# Reading a Binding Surface: A Minibinder on Glucosamine 6-Phosphate N-Acetyltransferase

Picture the surface first. Near the start of its chain, the target offers a helix and loops that mix greasy side chains with charged and polar ones. Beside them lies a second helix with an aromatic residue near its end. The binder, a small helical protein, covers both.

The target is glucosamine 6-phosphate N-acetyltransferase from Rhabditida, an enzyme on the route to UDP-N-acetylglucosamine. Its sequence is: MPLIPSTVFESLSRNSENLLKMASSDLDVYPSKKLEALNLQAPEGFIVRPLKLADFENGYLELLAQLTEVGDVSVDEFKHRFLCMAFSNPQAYFITVIEDEKTKKIVASVSLVFEWKFIHKVGTRGRIEDVVVDKEYRGKGFAKLLNELAVQLAKNEGVYKLSLECTDELIPFYEKFGYKKDVNFLVLRF

The first parent sequence of the binder is: SEFDEALEELLEEDSRARQVYRFIREKAGDPEVWNSLSPADKAIVLKAIGVLTSMVNEYIAEKRAQ

A model of the two together, with the target as the first chain:
């Protein structure tokens, strides 16, 4: 059974239950304090925040579908995968989104994913994946903002390097954040 | 206990801890709910308990260093 089974049940009657009623009901994929510590300015009219469990209903998968194949994903499949990410320990999934305050829709996203290694004194490396900006919101600097915050978040978490793959056309864009062209990326599709 | 006191303080200060604790309570706070969970869902709840435990232990360590 869990490490704290009796304390879980006994704690349910204490004053901390009132705090749970007043706390946000939405689960973030990673602690929002890590993002807040960057002190980056959100564009006016937009919220920059971790992906939330409720974002299944706010167009997150539709946004990703502009980038690549998503397929038919049920709410239960989304929640299960989300919870696996949210409860990774140590934290390894940092999905950050931009929400339009008027529509409540998710209009941009970046995924920062950690890989735990034995090299570099049991170091951690980061990867940037799934960068997408809604086609109606392009030209507002959202991709730049999301890449800047992902670099800063990775540095604060102590990764020994951050990598990504991109088309040749995008190399100059990513070089602005300090990336350099390195080895080739090869893919085997199944 | 020191763990219980630290948990109470952490829940007052940390929104992530509140989010994780709420999830645990919803799934494991009622024996009928817990007993109805699939093995896969129980595994997710156990992971959440591990996350919260780590947060409390880190909080205790931080308080001792002050």
């Amino acid at each position: 059974m869990p490490l704290i089974p009796s304390t879980v049940f006994e704690s349910l009657s204490r004053n901390s239950e009132n705090l749970l009623k007043m706390a946000s009901s939405d689960l973030d994929v990673y602690p929002s304090k890590k993002l807040e510590a960057l002190n980056l300015q959100a564009p006016e009219g937009f919220i920059v925040r971790p992906l939330k469990l409720a974002d299944f209903e706010n167009g997150y998968l539709e946004l990703l579908a502009q980038l690549t194949e998503v397929g038919d994903v049920s709410v239960d499949e989304f929640k299960h995968r989300f919870l696996c990410m949210a409860f990774s320990n140590p934290q390894a999934y940092f999905i950050t989104v931009i929400e339009d305050e008027k529509t409540k829709k998710i209009v941009a996203s970046v995924s920062l994913v950690f890989e735990w290694k034995f090299i570099h004194k049991v170091g951690t490396r980061g990867r940037i994946e799934d960068v997408v900006v809604d086609k109606e919101y392009r030209g507002k600097g959202f991709a730049k903002l999301l890449n800047e915050l992902a670099v800063q978040l990775a540095k604060n978490e102590g990764v020994y390097k951050l990598s990504l793959e991109c088309t040749d056309e995008l190399i100059p864009f990513y070089e602005k954040f300090g990336y350099k062209k390195d080895v080739n990326f090869l893919v085997l599709r199944f | 206990s020191e763990f219980d006191e630290a948990l109470e303080e952490l829940l007052e200060e940390d929104s992530r801890a509140r989010q994780v604790y709420r999830f645990i309570r919803e799934k494991a706070g009622d024996p009928e709910v817990w007993n109805s969970l699939s093995p896969a869902d129980k595994a997710i709840v156990l992971k959440a308990i591990g996350v919260l435990t780590s947060m409390v232990n880190e909080y205790i360590a931080e308080k001792r260093a002050q």

Structures and outcomes here are all computed, not measured: plausible, but unconfirmed.

On the target, the first helix and its loops include Leu12, Leu19, Leu27 and Asp28; the second helix includes His80, Leu83 and Phe87. The binder's helix 2 reaches both regions, while helix 4 lies mostly against the second. Each round tests mutations on the current parent sequence. What would you expect of each?

## Round 1: Arg22→Tyr

Thinking about Arg22→Tyr for the binder: is it worth it? Not for binding; no change is expected, so the parent sequence stays. Arg22, on helix 2, makes only slight contact with the target's Leu20, Ala23 and Ser24. Tyr22 lies against Leu19, Met22, Ala23 and Ser24 and hydrogen-bonds to the backbone of Met22. Those extra contacts bring no predicted gain, and the model doesn't show why.

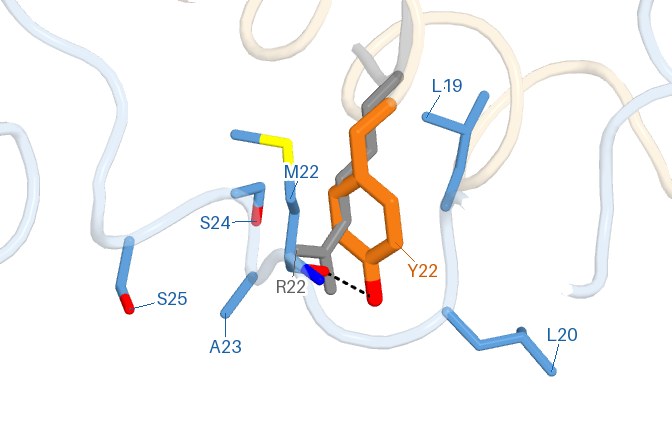
Arg22→Tyr beside target residues Leu19, Leu20, Met22, Ala23, Ser24 and Ser25; the old side chain is gray, the new one orange and the target's residues blue. Throughout, dashed lines are the polar contacts of just the one model drawn; the text counts only contacts that most of the models share.

## Round 2: Ser54→Leu

Does the Ser54→Leu variant show enhanced affinity over the parent sequence? No, predicted affinity is greatly diminished, and the mutation is dropped. Ser54 sits on helix 4 and hydrogen-bonds to the target's Asn89. Leu54 hardly meets that residue. The likely reason is polarity: leucine's side chain cannot hydrogen-bond, so asparagine loses its partner. New contacts by the binder's Tyr21 and Arg25 do not rescue the prediction.

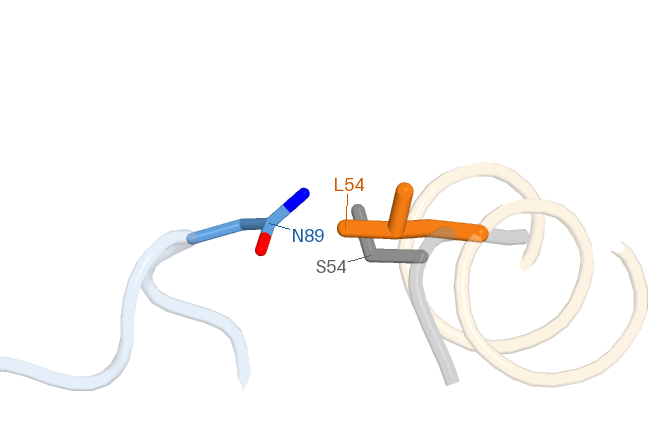
Ser54→Leu beside the target's Asn89.

## Round 3: Asp4→Glu with Gln19→Lys

Suppose someone claims that the Asp4→Glu, Gln19→Lys variant and the parent sequence bind the target about equally. True or false? False; the variant is predicted to bind far worse, and the parent sequence stands. On helix 1, Glu4 forms a salt bridge with the target's Arg14 but comes near Glu10, which carries the same charge. On helix 2, Gln19 hydrogen-bonds to Asp28 and to the backbone of Asp26 and Asp28; Lys19 keeps only the bond to Asp26's backbone. Losing those polar links may contribute, but the two mutations are not separated.

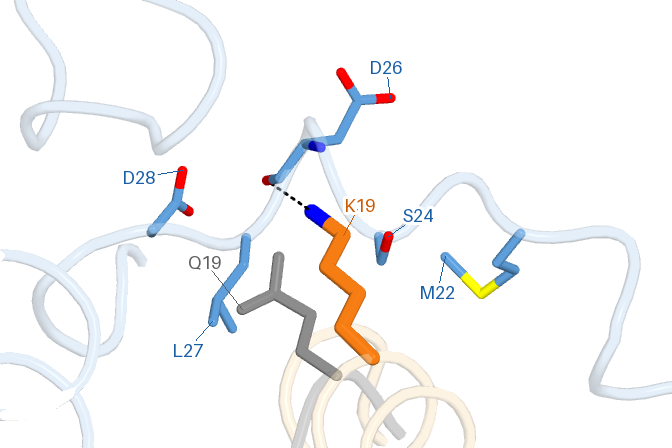
Gln19→Lys beside target residues Met22, Ser24, Asp26, Leu27 and Asp28.

## Round 4: Phe23→Met

And Phe23→Met for the binder: worth it? Probably not; binding is predicted to fall sharply, so phenylalanine remains. Phe23, on helix 2, rests against Leu83 and Phe87 of the target. Met23 touches the same two residues, so the list of neighbors alone explains little. Methionine is greasy but has no aromatic ring, which may matter beside Phe87. The binder's Gln19 also loses its contacts with Asp28.

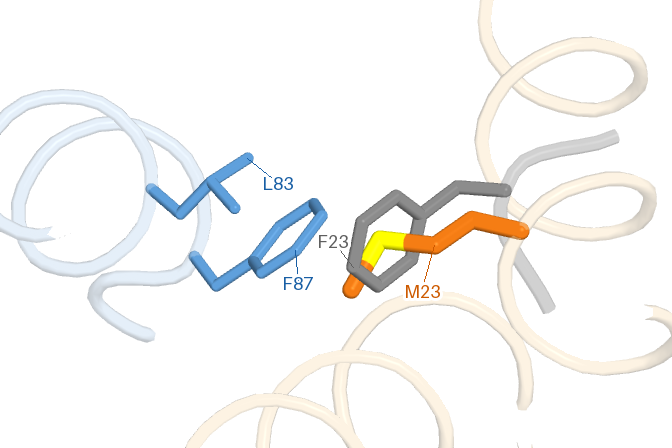
Phe23→Met beside the target's Leu83 and Phe87.

## Round 5: Asp14→Asn with Arg16→Asn

Does the Asp14→Asn, Arg16→Asn variant show enhanced affinity over the parent sequence? No, the prediction is a large loss, and neither mutation is kept. Asp14, in a loop, forms a salt bridge with the target's Lys33; the uncharged Asn14 cannot. Arg16, at helix 2, lies against Tyr30 and Pro31 and hydrogen-bonds to the backbone of Asp28, Val29 and Ala86. Asn16 keeps Pro31 and bonds instead around Ser32 and Lys33. The lost charge pair may hurt, though the shares of the two mutations remain unknown.

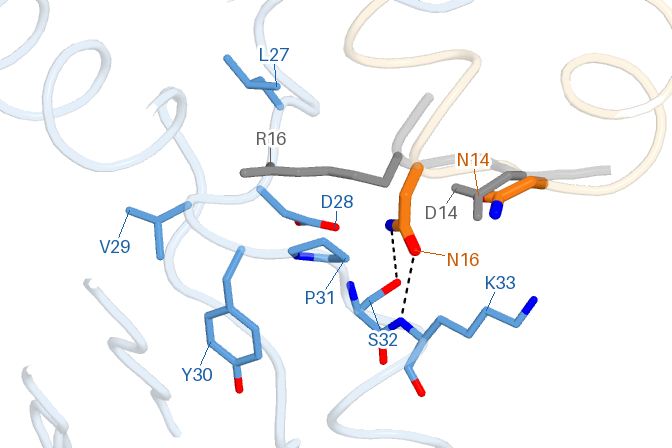
Asp14→Asn and Arg16→Asn beside target residues Leu27, Asp28, Val29, Tyr30, Pro31, Ser32 and Lys33.

## Round 6: Ala40→Val with Ala48→Gln

Do the Ala40→Val, Ala48→Gln variant and the parent sequence bind the target about equally, true or false? False; the variant is predicted to bind far worse, so both alanines stay. Both positions are on helix 4: Ala40 lies near the target's His80, and Ala48 nestles against Phe87. For the variant, the model finds no placement it can trust, so no new contacts can be read. A larger, polar glutamine may suit the space by Phe87 poorly, but valine could equally share the blame.

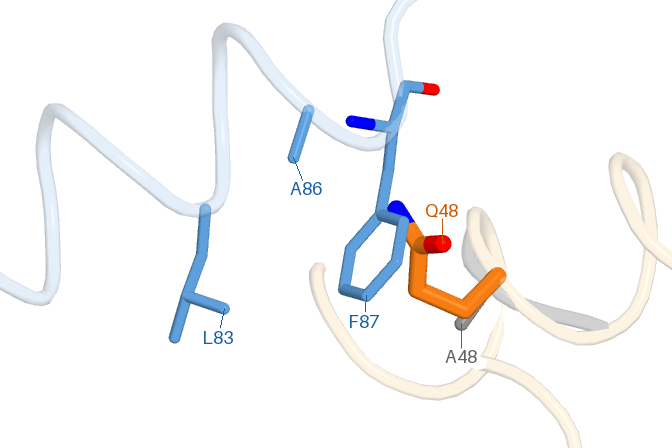
Ala48→Gln, with the variant laid onto the earlier design's pose, near the target's Leu83, Ala86 and Phe87.

## Round 7: Glu13→Lys with Gln19→Glu

Would Glu13→Lys together with Gln19→Glu be worth making? Probably not; binding is predicted to fall, and the parent sequence carries on. Glu13, on helix 1, lies near the target's Lys33, and Lys13 has no lasting contact. Glu19 still touches Leu27 but loses glutamine's hydrogen bonds and sits close to Asp28. Two negative charges there probably repel. The binder's Glu8 gains contacts at Leu12 and Ser13, while Arg25 loses Leu12; the pair's effects cannot be divided.

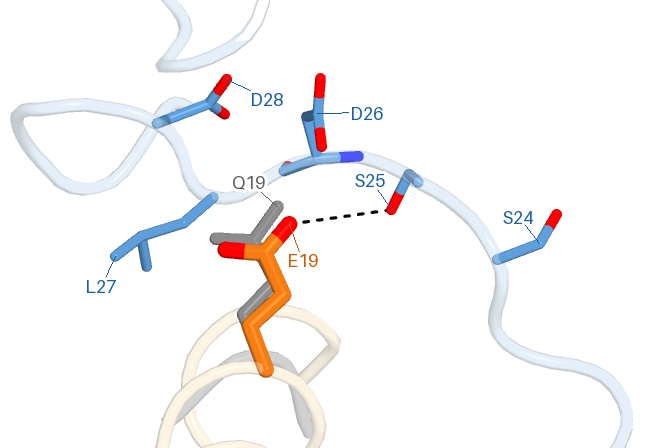
Gln19→Glu beside target residues Ser24, Ser25, Asp26, Leu27 and Asp28.

## Round 8: Phe23→Ile

Does the Phe23→Ile variant show enhanced affinity over the parent sequence? No, it is predicted to be much diminished, and Phe23 stays. Ile23 still meets the target's Phe87 but gives up Leu83. Like methionine, isoleucine is greasy without being aromatic, so the missing ring is a reasonable suspect. Gln19 on the binder again loses its hydrogen bond to Asp28, while Ala28 and Ile44 pick up contacts that do not make up the difference.

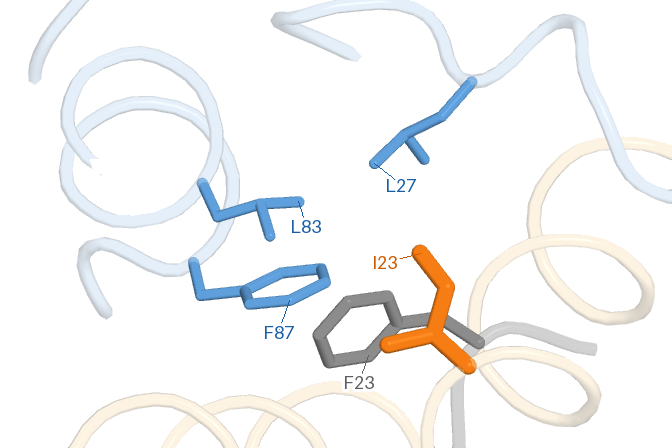
Phe23→Ile beside the target's Leu27, Leu83 and Phe87.

## Round 9: Arg16→Trp with Gly50→Asp

Are the Arg16→Trp, Gly50→Asp variant and the parent sequence about equal as binders, true or false? False; the variant is predicted to bind better, and it becomes the new parent sequence. Trp16 remains against the target's Tyr30 and Pro31 and keeps a hydrogen bond to Asp28's backbone, though it gives up arginine's bonds at Val29 and Ala86. A broad aromatic side chain plausibly suits tyrosine and proline. On helix 4, residue 50 only grazes Asn89 before and after, but its share is untested.

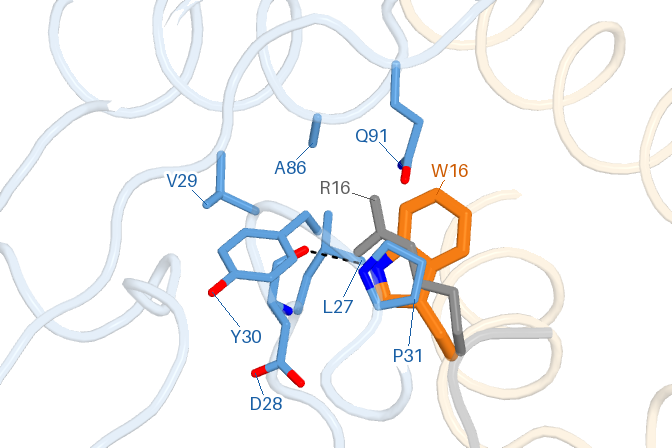
Arg16→Trp beside target residues Leu27, Asp28, Val29, Tyr30, Pro31, Ala86 and Gln91.

## Round 10: Leu11→Lys with Phe23→Met

With Trp16 and Asp50 now in place, is Leu11→Lys with Phe23→Met worth it? Probably not; binding is predicted to drop steeply, and both mutations are discarded. Leu11, on helix 1, lightly touches the target's Leu12 and Leu19; Lys11 lightly touches Asn15 and Leu19. Met23 keeps Phe87 but loses Leu83. The missing aromatic ring may again count, but this pair alone cannot assign the fall. Ser54's bond to Asn89 disappears too.

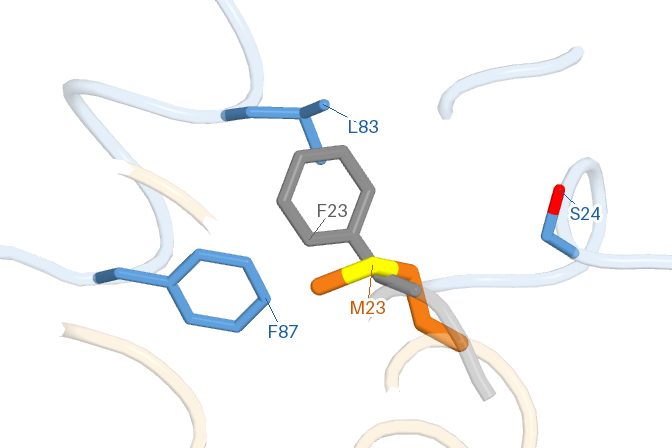
Phe23→Met beside the target's Ser24, Leu83 and Phe87.

## Round 11: Glu8→Gln with Tyr21→Arg

Does the Glu8→Gln, Tyr21→Arg variant show enhanced affinity over the parent sequence? No, it is predicted to be comparable, so the parent sequence is unchanged. Glu8, on helix 1, touches the target's Leu12 and hydrogen-bonds to Ser13's backbone; Gln8 only brushes Leu19. On helix 2, Tyr21 gives up Val8 and Leu20, and Arg21 bonds to the backbone of Ser11 and Leu12. The whole binder shifts, so gains and losses may offset.

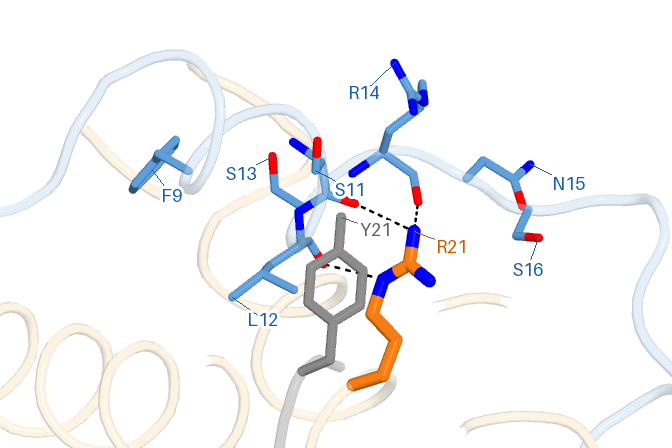
Tyr21→Arg beside target residues Phe9, Ser11, Leu12, Ser13, Arg14, Asn15 and Ser16.

## Round 12: Ser1→Tyr

True or false: the Ser1→Tyr variant and the parent sequence bind the target about equally? True, about equally, by prediction, and serine stays. Ser1 is in the loose start of the binder and only skims the target's Thr7. Tyr1 finds no stable partner. With so little contact on either side of the change, an unchanged prediction makes sense.

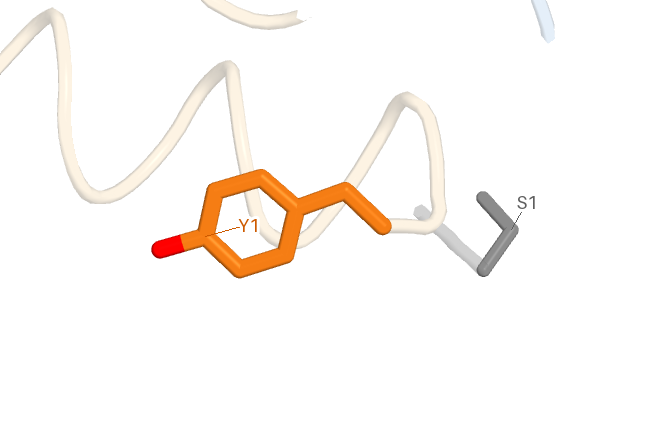
Ser1→Tyr, with the old binder laid onto the new pose; no target residue is close enough to be drawn.

## Round 13: Ala28→Gly

What about Ala28→Gly: worth it? Not for binding; no change is expected, and alanine is retained. Ala28, on helix 2, leans on the target's Phe9, whereas Gly28 makes only faint contact with Phe9 and Ile4. The side chain removed is tiny, which may be why little changes. Contacts from the binder's Asp4 to Thr7 and Ile44 to His80 also go, without a predicted penalty.

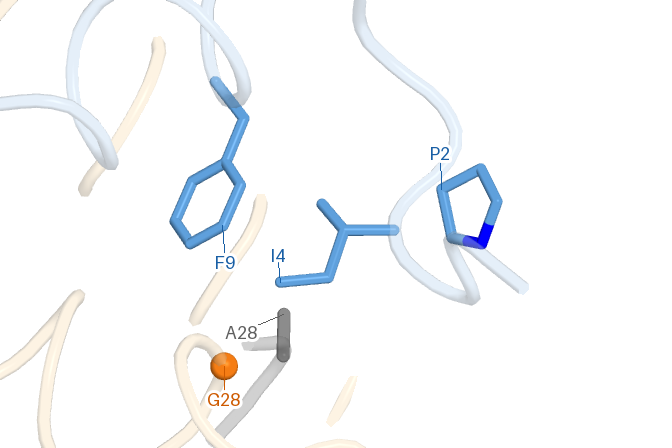
Ala28→Gly beside the target's Pro2, Ile4 and Phe9.

## Round 14: Glu8→Tyr

Does the Glu8→Tyr variant show enhanced affinity over the parent sequence? No, its predicted affinity is comparable, and Glu8 stays. Tyr8 keeps contact with the target's Leu12 but loses Ser13, including the hydrogen bond to its backbone. Tyrosine's greasy ring suits leucine, which may balance the lost polar contact.

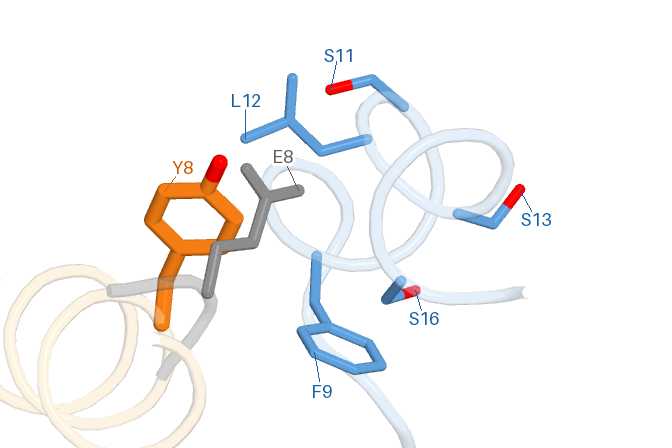
Glu8→Tyr beside target residues Phe9, Ser11, Leu12, Ser13 and Ser16.

## Round 15: Ala40→Arg

Would the Ala40→Arg variant and the parent sequence bind the target about equally, true or false? False; the variant is predicted to bind better, and Arg40 joins the parent sequence. Ala40, on helix 4, has only a light touch on the target's His80. Arg40 lies against His80, hydrogen-bonds to it and forms a salt bridge with Asp76. Opposite charges attract, and this mutation came alone, so the predicted gain belongs to it.

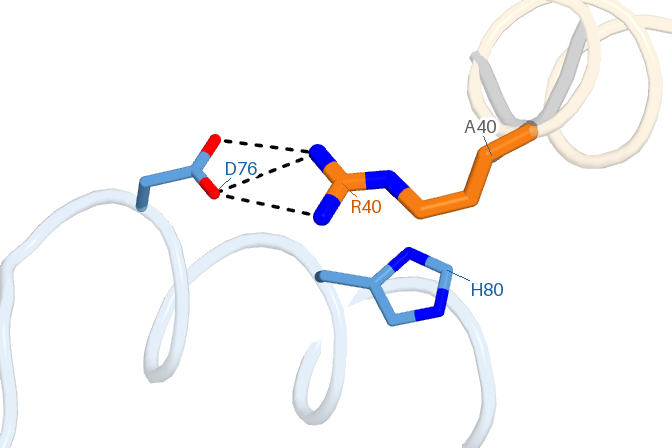
Ala40→Arg beside the target's Asp76 and His80.

## Round 16: Gln19→Ile with Phe23→Leu

Now Gln19→Ile with Phe23→Leu: worth it? Probably not; binding is predicted to fall, and the parent sequence holds. Ile19 touches the target's Met22, Asp26 and Leu27 but cannot replace glutamine's hydrogen bonds to Asp28. Leu23 keeps Phe87 and loses Leu83. Lost polarity at one position and a lost ring at the other could each contribute; the pair leaves that open.

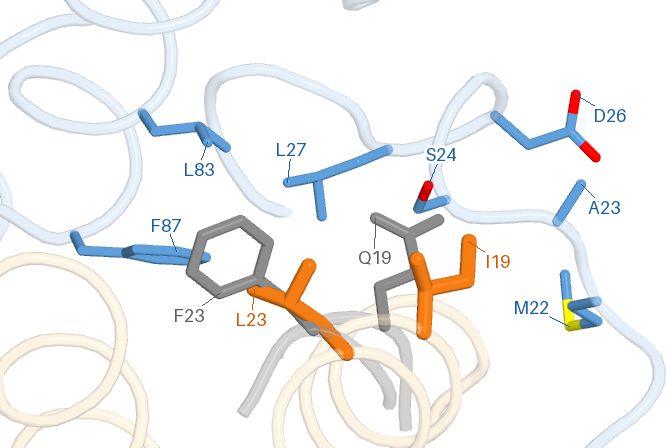
Gln19→Ile and Phe23→Leu beside target residues Met22, Ala23, Ser24, Asp26, Leu27, Leu83 and Phe87.

## Round 17: Trp16→Tyr with Lys47→Ala

Does the Trp16→Tyr, Lys47→Ala variant show enhanced affinity over the parent sequence? No, comparable affinity is predicted, and the parent sequence remains. Tyr16 still covers the target's Tyr30 and Pro31, and exchanges the hydrogen bond at Asp28's backbone for one at Ala86's. Both side chains are aromatic, which may explain the tie. Residue 47, on helix 4, merely grazes Phe87 either way.

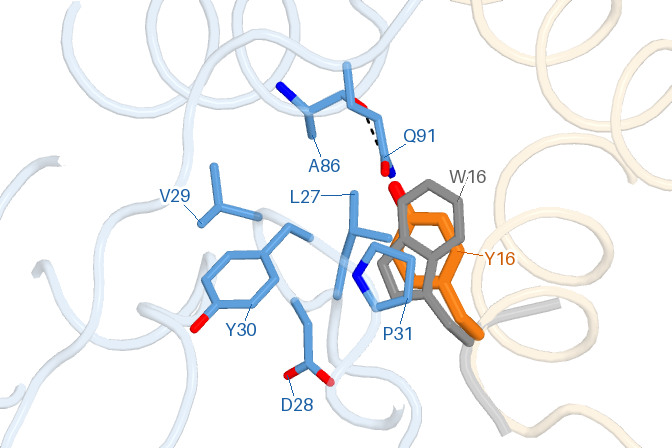
Trp16→Tyr beside target residues Leu27, Asp28, Val29, Tyr30, Pro31, Ala86 and Gln91.

The best design overall is the parent sequence formed in round 15, with Trp16, Arg40 and Asp50. It is predicted to bind far better than the starting design: SEFDEALEELLEEDSWARQVYRFIREKAGDPEVWNSLSPRDKAIVLKAIDVLTSMVNEYIAEKRAQ

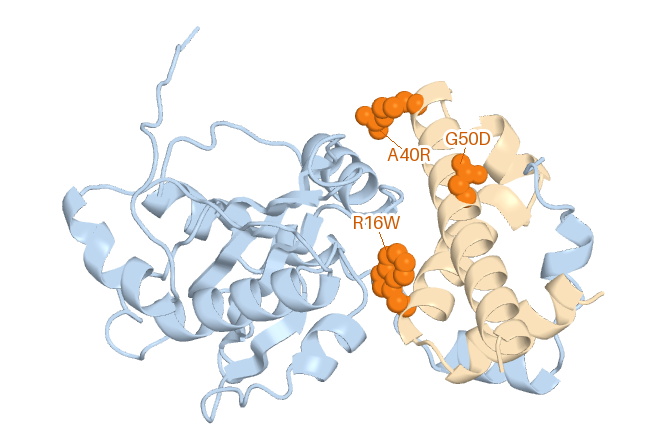
The whole final complex, with the target pale blue, the binder pale orange and the side chains that differ from the start shown as orange spheres.

## What this target wants from a binder

So what do the predictions favor? At position 23, keep phenylalanine against the target's Leu83 and Phe87: methionine and isoleucine each do much worse alone, and leucine appears only in a losing pair. At 54, keep a small polar residue that can hydrogen-bond to Asn89, and avoid leucine.

At 40, favor arginine, which can pair with Asp76 and meet His80. At 16, an aromatic side chain appears to suit Tyr30 and Pro31, although tryptophan arrived with Asp50 and tyrosine was tried alongside another mutation.

At 19, glutamine's bonds to Asp28 look worth keeping. Lysine, glutamate and isoleucine all appear in losing variants, but always with a partner, so the case is suggestive. The same caution covers Asp14 opposite Lys33 and the small Ala48 beside Phe87.

Positions 1, 8, 22 and 28 seem forgiving in the changes tried. More contact there, or less, need not alter predicted binding. The broad lesson is to match charge, polarity and aromatic character to the target residue being faced, and not simply to add contacts.